The target is a peptidase C51 domain-containing protein from Adineta steineri.

Target sequence: MVRYNEVLGIASTNVPAYSNGDDNYFSGEHCYFNGIFTGFKWQCVEFARRWLLIRKSCTFKSINTAADGWRELSSIERVTDGKKFPLIAHSNGSSTLPKKDSLLIYSRCRDLPFGHIAVITEVGRDYIRIAEKNYRFSRWSNNYARQISMTIKDGGYYLTDRYNINGWMEIIENEPLQPLDETALG

Starting minibinder sequence: NKKDDEAIDQAVEFFATSDDGQLKSKYDHLVKMSKEKVPGFVKEHSDLFNELKELIELFIKGDEKLDEYVDKLIKVVKKIMTELNKALN

Modelled complex:
């Protein structure tokens, strides 16, 4: 069991996932990175938003639940100038290969009543690897939280997990998004 | 205004983006924070806080349709935060 605020794991590109303690604990603490709200310590949406901020200089608007991101998010916004970059939803089973740096969105179910959101950090031949928080509470053994099986059937890419995956949201970088330069925020 | 809308949206996200194991703790946190920020607020709006508590208890029992329950939960949290924001401004 990893104590509250201790590091569960560090995603590739140096984005830490912090422990929320046991599944009955909630601190209520707001989290900011360089003055930009990322969420609440240490929820799945907070991790995804902070990852996007650190790695892509972008954030996304508040969503009611993680699952609602699937319907409510159509873009991310670069924090340095406010420019918007499209998010394209690819349903699970799409003919489009999942892309690294996409947001992976789970639907609601009894054990995930608000859904779940993670970041795809690696795409292999028959798997993806993701970084996330508030899904499992044990320390990561690698630079990713979980590996998810991917099969190809009739030209579609199927991600199979314990809970239902809606799909992944691809960031359309019509210009390359850069990691956040902390000095550019002033 | 836009800043007030953002604060309300953040408060809904605070409540509804974690697993169900944290709902009781989040309720307790909301009560504590409301009492600290606006003395008397929880008593004045006891109907809303009681509705929220009841919804959480019903959800923990597992008797509700999931989507209908989540929608009701979000709506009550938004009402509480709207009133709290008015009281702070």
């Amino acid at each position: 069991m990893v104590r509250y605020n201790e590091v569960l794991g560090i995603a590739s590109t140096n984005v830490p996932a912090y422990s929320n303690g046991d599944d009955n604990y909630f601190s209520g603490e707001h989290c900011y990175f360089n003055g930009i709200f990322t969420g609440f310590k240490w929820q799945c949406v907070e991790f995804a938003r902070r990852w996007l901020l650190i790695r892509k200089s972008c954030t996304f608007k508040s969503i009611n639940t993680a699952a609602d991101g699937w319907r409510e998010l159509s873009s991310i916004e670069r924090v340095t100038d406010g420019k918007k970059f499209p998010l394209i939803a690819h349903s699970n089973g799409s003919s489009t290969l999942p892309k690294k740096d996409s947001l992976l969105i789970y639907s609601r179910c009894r054990d995930l009543p608000f859904g779940h959101i993670a970041v795809i950090t690696e795409v292999g031949r028959d798997y993806i690897r993701i970084a996330e928080k508030n899904y499992r509470f044990s320390r990561w053994s690698n630079n990713y939280a979980r590996q998810i099986s991917m099969t190809i059937k009739d030209g579609g890419y199927y991600l199979t997990d314990r809970y239902n995956i809606n799909g992944w949201m691809e960031i359309i970088e019509n210009e390359p998004l850069q990691p956040l330069d902390e000095t550019a925020l002033g | 205004n836009k800043k007030d809308d953002e604060a309300i949206d953040q408060a809904v996200e605070f409540f509804a983006t974690s697993d169900d194991g944290q709902l009781k703790s989040k309720y307790d946190h909301l009560v504590k924070m409301s009492k600290e920020k606006v003395p008397g607020f929880v008593k004045e709006h006891s109907d809303l806080f009681n509705e929220l508590k009841e919804l959480i208890e019903l959800f923990i029992k597992g008797d509700e349709k999931l989507d209908e329950y989540v929608d009701k939960l979000i709506k009550v949290v938004k009402k509480i935060m709207t009133e709290l924001n008015k009281a702070l401004n």

Every structure and binding outcome here comes from computation, and none from measurement.

Binder Ala16, in a loop, rests against target Phe114. Were the binder to carry A16G, how would it fare relative to the baseline, the best design so far?

Likely on par, so the starting design stays. Gly16 gives up the packing but forms a backbone-to-backbone hydrogen bond with target Ala66, and the two effects may cancel.

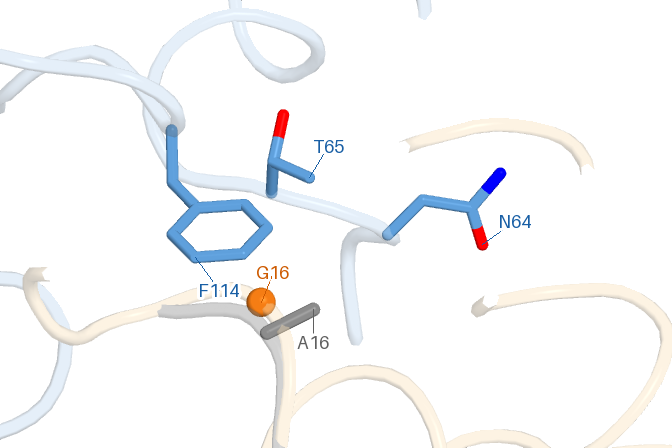
A16G beside target Asn64, Thr65 and Phe114, with the old side chain gray, the new residue orange and target residues blue. Each close-up shows one of several predicted models, with close polar atoms joined by dashes; the text counts only contacts that most of the models share.

Binder Asp19, in the same loop, only grazes target Asp23, Pro113, Phe114, Asn134 and Phe137. What does D19N mean for target engagement?

Stronger engagement is predicted, and this mutant becomes the baseline. Asn19 settles against target Asp23, while binder Thr17 gains hydrogen bonds to target Gln43 and Asn134. Removing a negative charge beside another aspartate plausibly relieves repulsion.

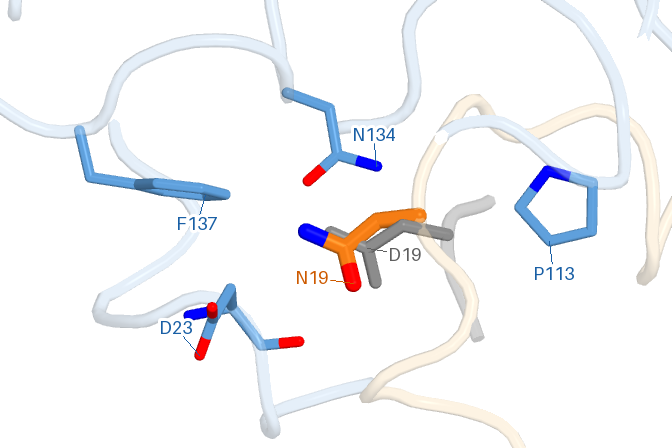
D19N with target Asp23, Pro113, Asn134 and Phe137.

In helix 1, binder Asp9 brushes target Ser62. Is the effect of D9A on affinity positive, negative or null?

About null, by prediction, and the baseline stands. Ala9 touches Ser62 just as lightly, which suggests that the carboxylate contributes little.

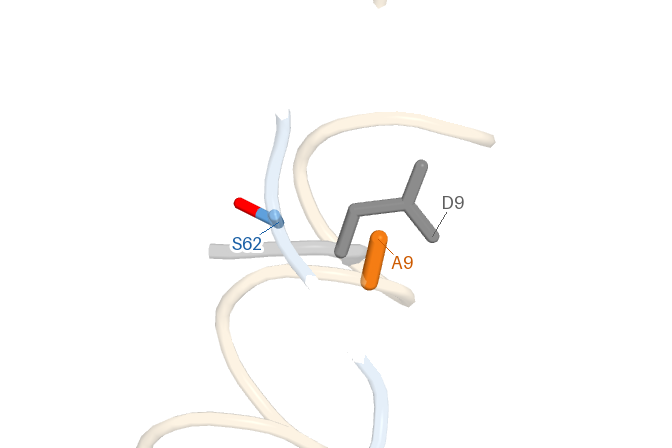
D9A near target Ser62.

Binder Ile74, in helix 4, lies against target Asn64. How does I74H affect affinity?

Predicted affinity decreases, so Ile74 stays. His74 still meets Asn64 and adds a hydrogen bond to its backbone. That bond may not repay the cost of putting a polar ring where a branched hydrocarbon fits.

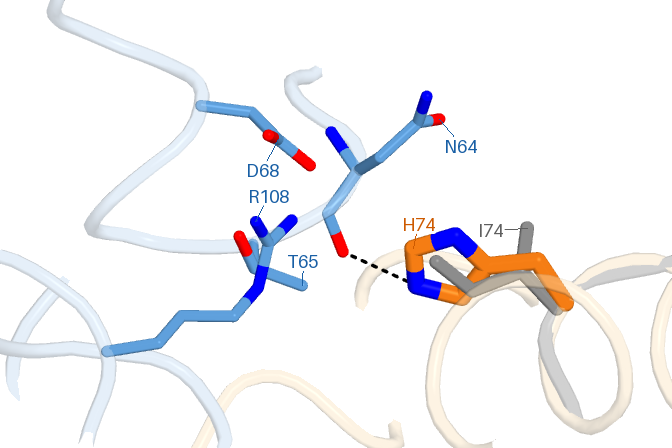
I74H with target Asn64, Thr65, Asp68 and Arg108.

Binder Phe59, in helix 3, contacts target Pro113. How would an F59Y mutant compare with the baseline?

It is expected to do about as well and is not kept. Tyr59 retains Pro113, leans on target Arg110 and hydrogen-bonds to its backbone. The hydroxyl may simply trade a bond to water for a similar one to the target.

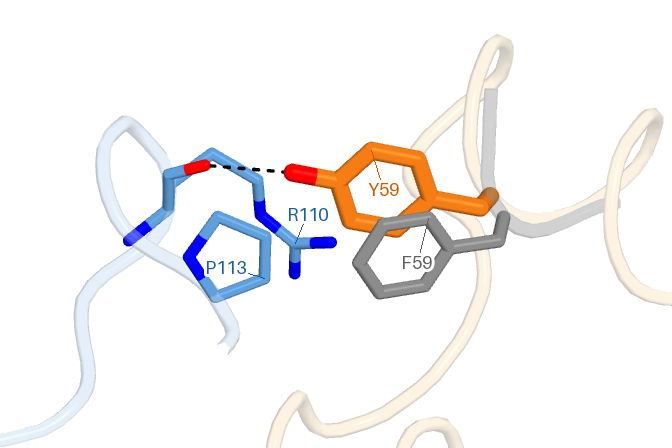
F59Y beside target Arg110 and Pro113.

Binder Asp20, in helix 2, makes only glancing contact with target Arg110 and Pro113. What is the consequence of D20K for engagement?

Modelled engagement strengthens, and D20K joins the baseline. Lys20 forms a salt bridge with target Asp111 and lies along Pro113, while binder Lys26 gains a hydrogen bond to target Gln43. A long, positive side chain seems to suit the acidic residue in this target loop.

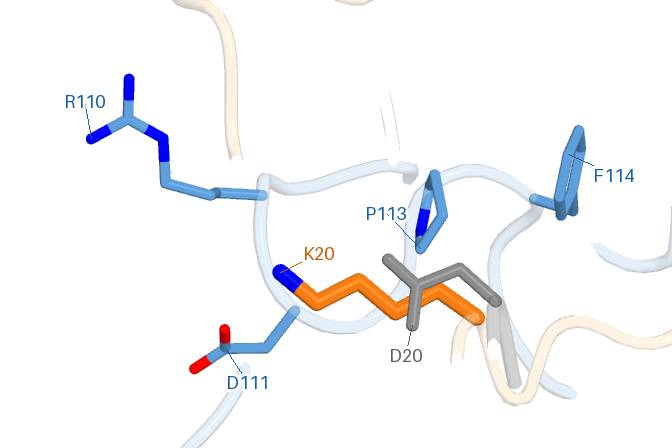
D20K with target Arg110, Asp111, Pro113 and Phe114.

Among the binder's loop residues, Thr17 hydrogen-bonds to target Gln43, and Asp63 has no lasting target contact. Is the joint effect of T17H and D63Y positive, negative or null?

Negative for predicted affinity, so neither is kept. His17 exchanges the Gln43 bond for one to target Asn134 and touches target Cys44, while Tyr63 skims target Arg110. The larger histidine may crowd the binder loop, but either replacement could be responsible.

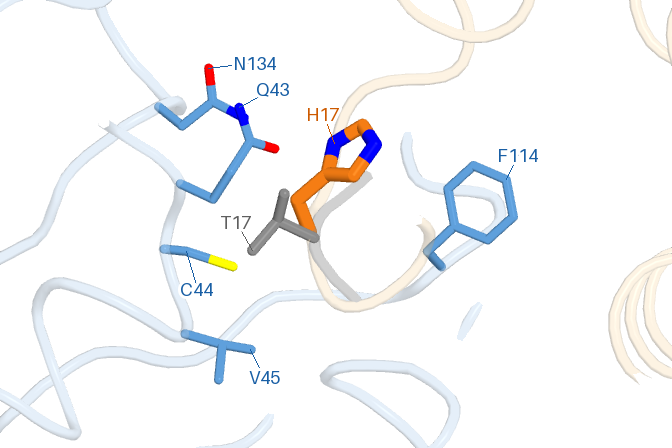
T17H among target Gln43, Cys44, Val45, Phe114 and Asn134.

In the current baseline, binder loop residue Ala16 sits against target Thr65. What does A16Q do to affinity?

Computed affinity falls, and the baseline holds. Gln16 spreads over target Ile63, Asn64 and Thr65 and bonds to the backbones of Ile63 and Ala66. Binder Glu13, however, loses its own bond to Ile63, so the longer side chain may gain contacts at a neighbor's expense.

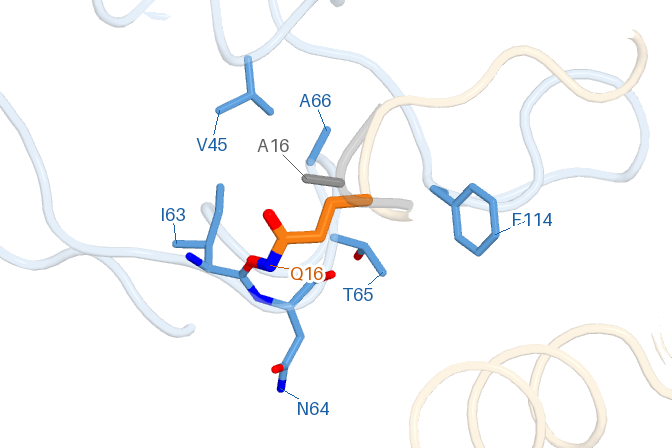
A16Q with target Ile63, Asn64, Thr65 and Ala66.

Binder Phe15, in helix 1, hardly reaches target Phe114. Were the binder to carry F15W, how would it fare?

Likely level with the baseline, which is retained. Trp15 makes the same marginal contact, so the larger ring apparently finds no useful extra surface.

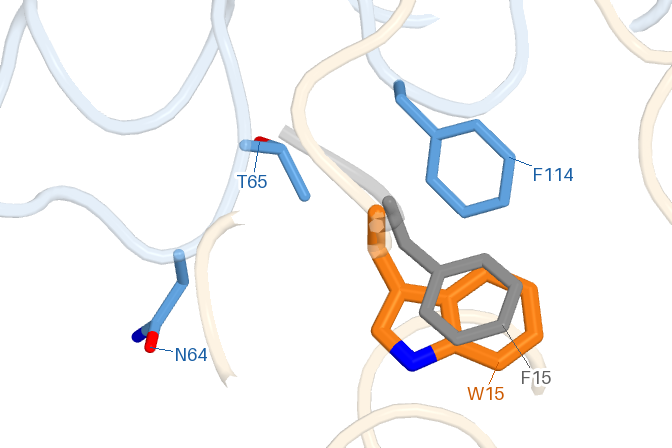
F15W near target Asn64, Thr65 and Phe114.

Back at binder Asp9, which lightly touches target Ser62 from helix 1, what follows from D9L for engagement?

No real change is predicted, and Asp9 stays. Leucine, like alanine, only brushes Ser62, suggesting a tolerant position where added hydrophobicity earns nothing.

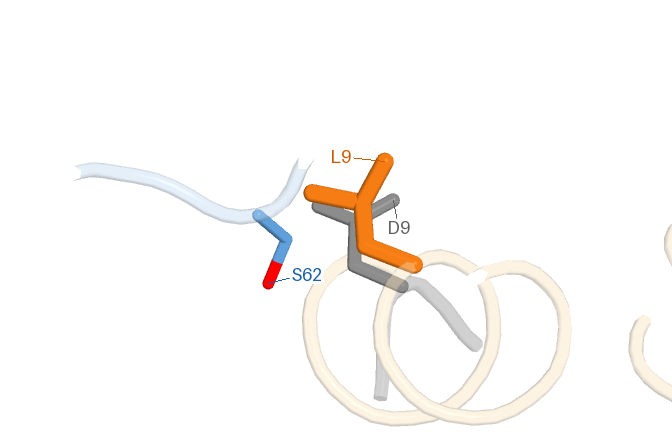
D9L near target Ser62.

Binder Phe15 in helix 1 grazes target Phe114, and binder Leu73 in helix 4 presses on the same ring. Are F15D and L73V together positive, negative or null for affinity?

Strongly negative in the prediction, and both are dropped. The binder shifts on the target, with Asp15 meeting target Gln43 and Cys44 and bonding to the Cys44 backbone, while Val73 has no stable target contact. Losing hydrophobic bulk and adding a charge may disturb the packing that positions the helices, though the two replacements cannot be separated.

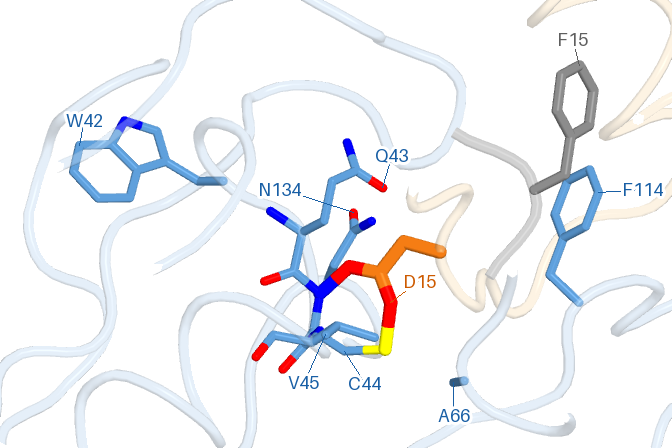
F15D, with the old binder laid onto the new pose, near target Gln43, Cys44 and Phe114.

Binder Phe14, in helix 1, nestles against target Phe26 and Phe40. What is the effect of F14M on affinity?

Predicted affinity increases greatly, making this mutant the baseline. Met14 touches the same rings, and binder Glu13 moves its packing from target Ser62 to Val45. Flexible methionine may fit these aromatics more comfortably than a rigid ring, although the contacts alone do not explain so large a gain.

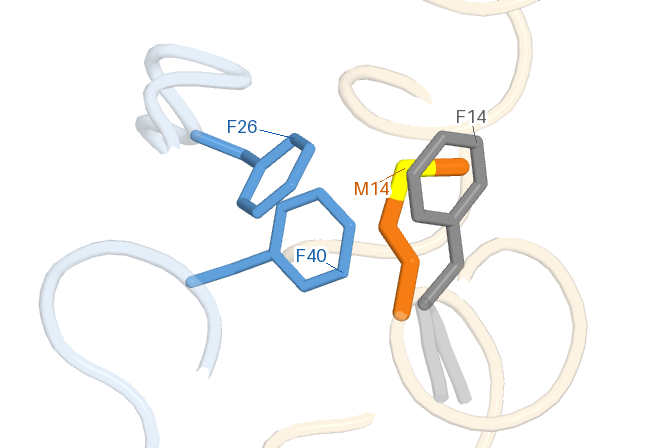
F14M beside target Phe26 and Phe40.

In helix 1, binder Gln10 hydrogen-bonds to target His30 and lies on target Phe37 and Phe40, while binder Phe15 skims target Phe114. How would a mutant with Q10E and F15Y fare?

Likely far worse than the baseline, so neither is adopted. Glu10 keeps only a faint contact with Phe40, and Tyr15 scarcely reaches target Asn64 and Phe114. A charge is plausibly unwelcome on this aromatic patch, but the tyrosine may share the blame.

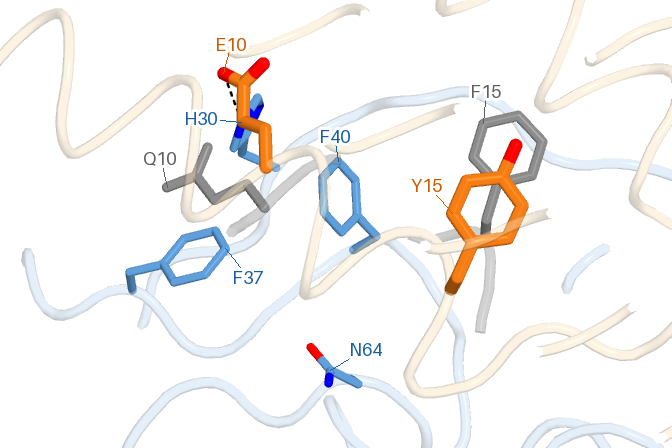
Q10E and F15Y with target His30, Phe37, Phe40 and Asn64.

Binder loop residue Ala16 now touches target Thr65 and Phe114 and shares a backbone hydrogen bond with target Ala66. Binder Phe59, in helix 3, covers target Pro113 and Phe114. What do A16G and F59I together mean for engagement?

Stronger engagement is expected, and both enter the baseline. Gly16 keeps just the backbone bond, and Ile59 holds the same partners as before. Binder Val70 also reaches Pro113, and binder Asp71 gains a salt bridge with target Arg108. A16G alone is neutral on the starting design, which hints at a better fit for isoleucine, but the gain may depend on the combination.

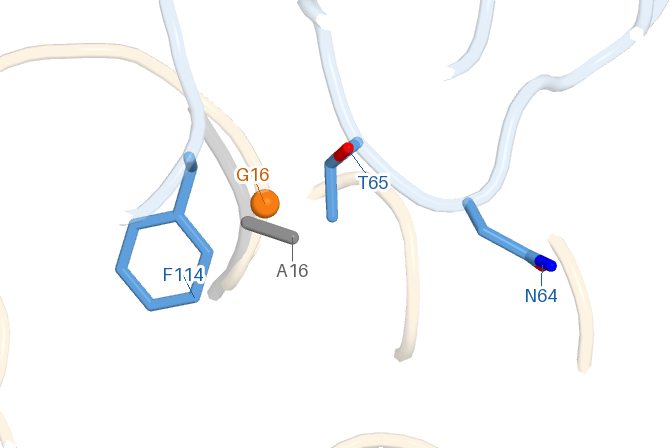
A16G with target Asn64, Thr65 and Phe114.

Binder Leu23, in helix 2, rests on target Phe114. Is the effect of L23F positive, negative or null?

Negative for modelled affinity, so Leu23 remains. Phe23 still meets Phe114, but binder Ile59 loses its contact with that ring, perhaps because the bulkier side chain crowds it out.

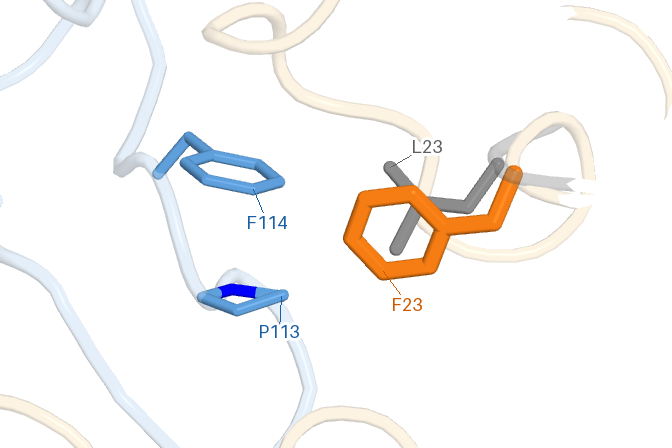
L23F beside target Pro113 and Phe114.

Binder Lys26, in helix 2, lies along target Phe26 and hydrogen-bonds to target Gln43. How does K26F affect affinity?

Computed affinity decreases, and the lysine stays. The new ring contacts target Phe26 but cannot bond to Gln43, and the backbone bond of binder Gly16 switches from target Ala66 to Cys44. Lysine probably suits this spot by offering both a hydrocarbon stem and a polar tip.

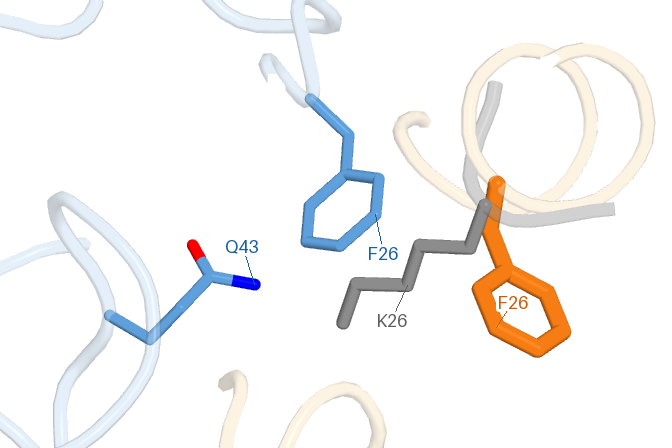
Binder K26F with target Phe26 and Gln43.

Binder Asp71, in helix 4, forms a salt bridge with target Arg108. Were the binder to carry D71G, how would it compare?

Likely on par with the baseline, which is unchanged. Gly71 makes no persistent target contact. The bridge may be dispensable because binder Asp67 also pairs with Arg108.

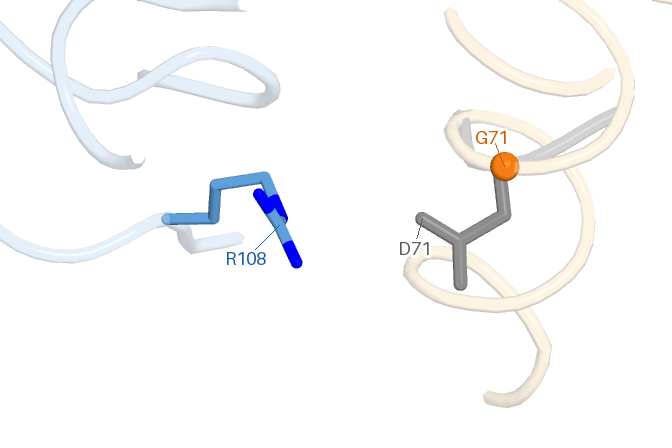
D71G near target Arg108.

Which design comes out best overall?

The mutant carrying F14M, A16G, D19N, D20K and F59I. It is predicted to bind far better than the start, and its interface is modelled with confidence.

Final sequence: NKKDDEAIDQAVEMFGTSNKGQLKSKYDHLVKMSKEKVPGFVKEHSDLFNELKELIELIIKGDEKLDEYVDKLIKVVKKIMTELNKALN

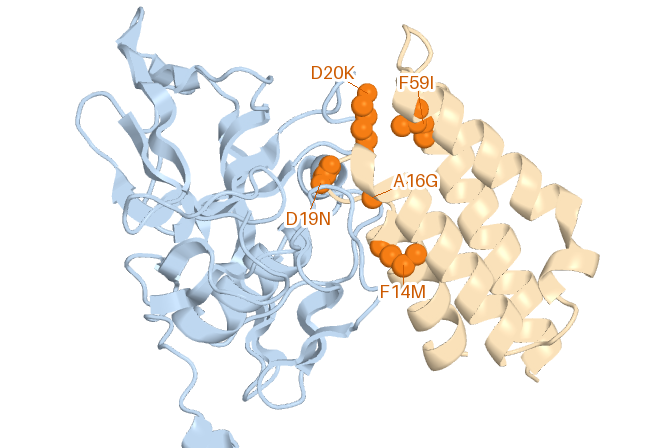
The whole final complex, with the target pale blue, the binder pale orange and side chains that differ from the start as orange spheres.

What does this target want from a binder?

On the target's aromatic surfaces, the predictions favor moderately sized, uncharged side chains. Binder Met14 and Gln10 cover the patch of target Phe26, Phe37 and Phe40, while binder Leu23, Ile59 and Val70 gather around target Pro113 and Phe114. Against target Asn64, isoleucine is preferred to histidine at binder position 74.

They also favor a compact binder loop with well-matched polar groups: a small residue at 16 whose backbone can reach target Ala66, threonine at 17 for target Gln43, and neutral asparagine at 19 beside target Asp23. Lysine suits binder position 26, which spans target Phe26 and Gln43, and position 20 near target Asp111, although in the final model Lys20 bonds to the backbone of target Arg110. Binder Glu13 and Asp67, never varied here, supply salt bridges to target Arg49 and Arg108.

The predictions disfavor extra bulk at binder positions 16 and 23 and a purely nonpolar ring at 26. With less certainty, since the evidence comes from paired replacements, they also argue against acids at 10 and 15, histidine at 17 and a shorter side chain at 73. Positions 9 and 71 appear tolerant, and an added hydrogen bond alone is no assurance of better predicted binding.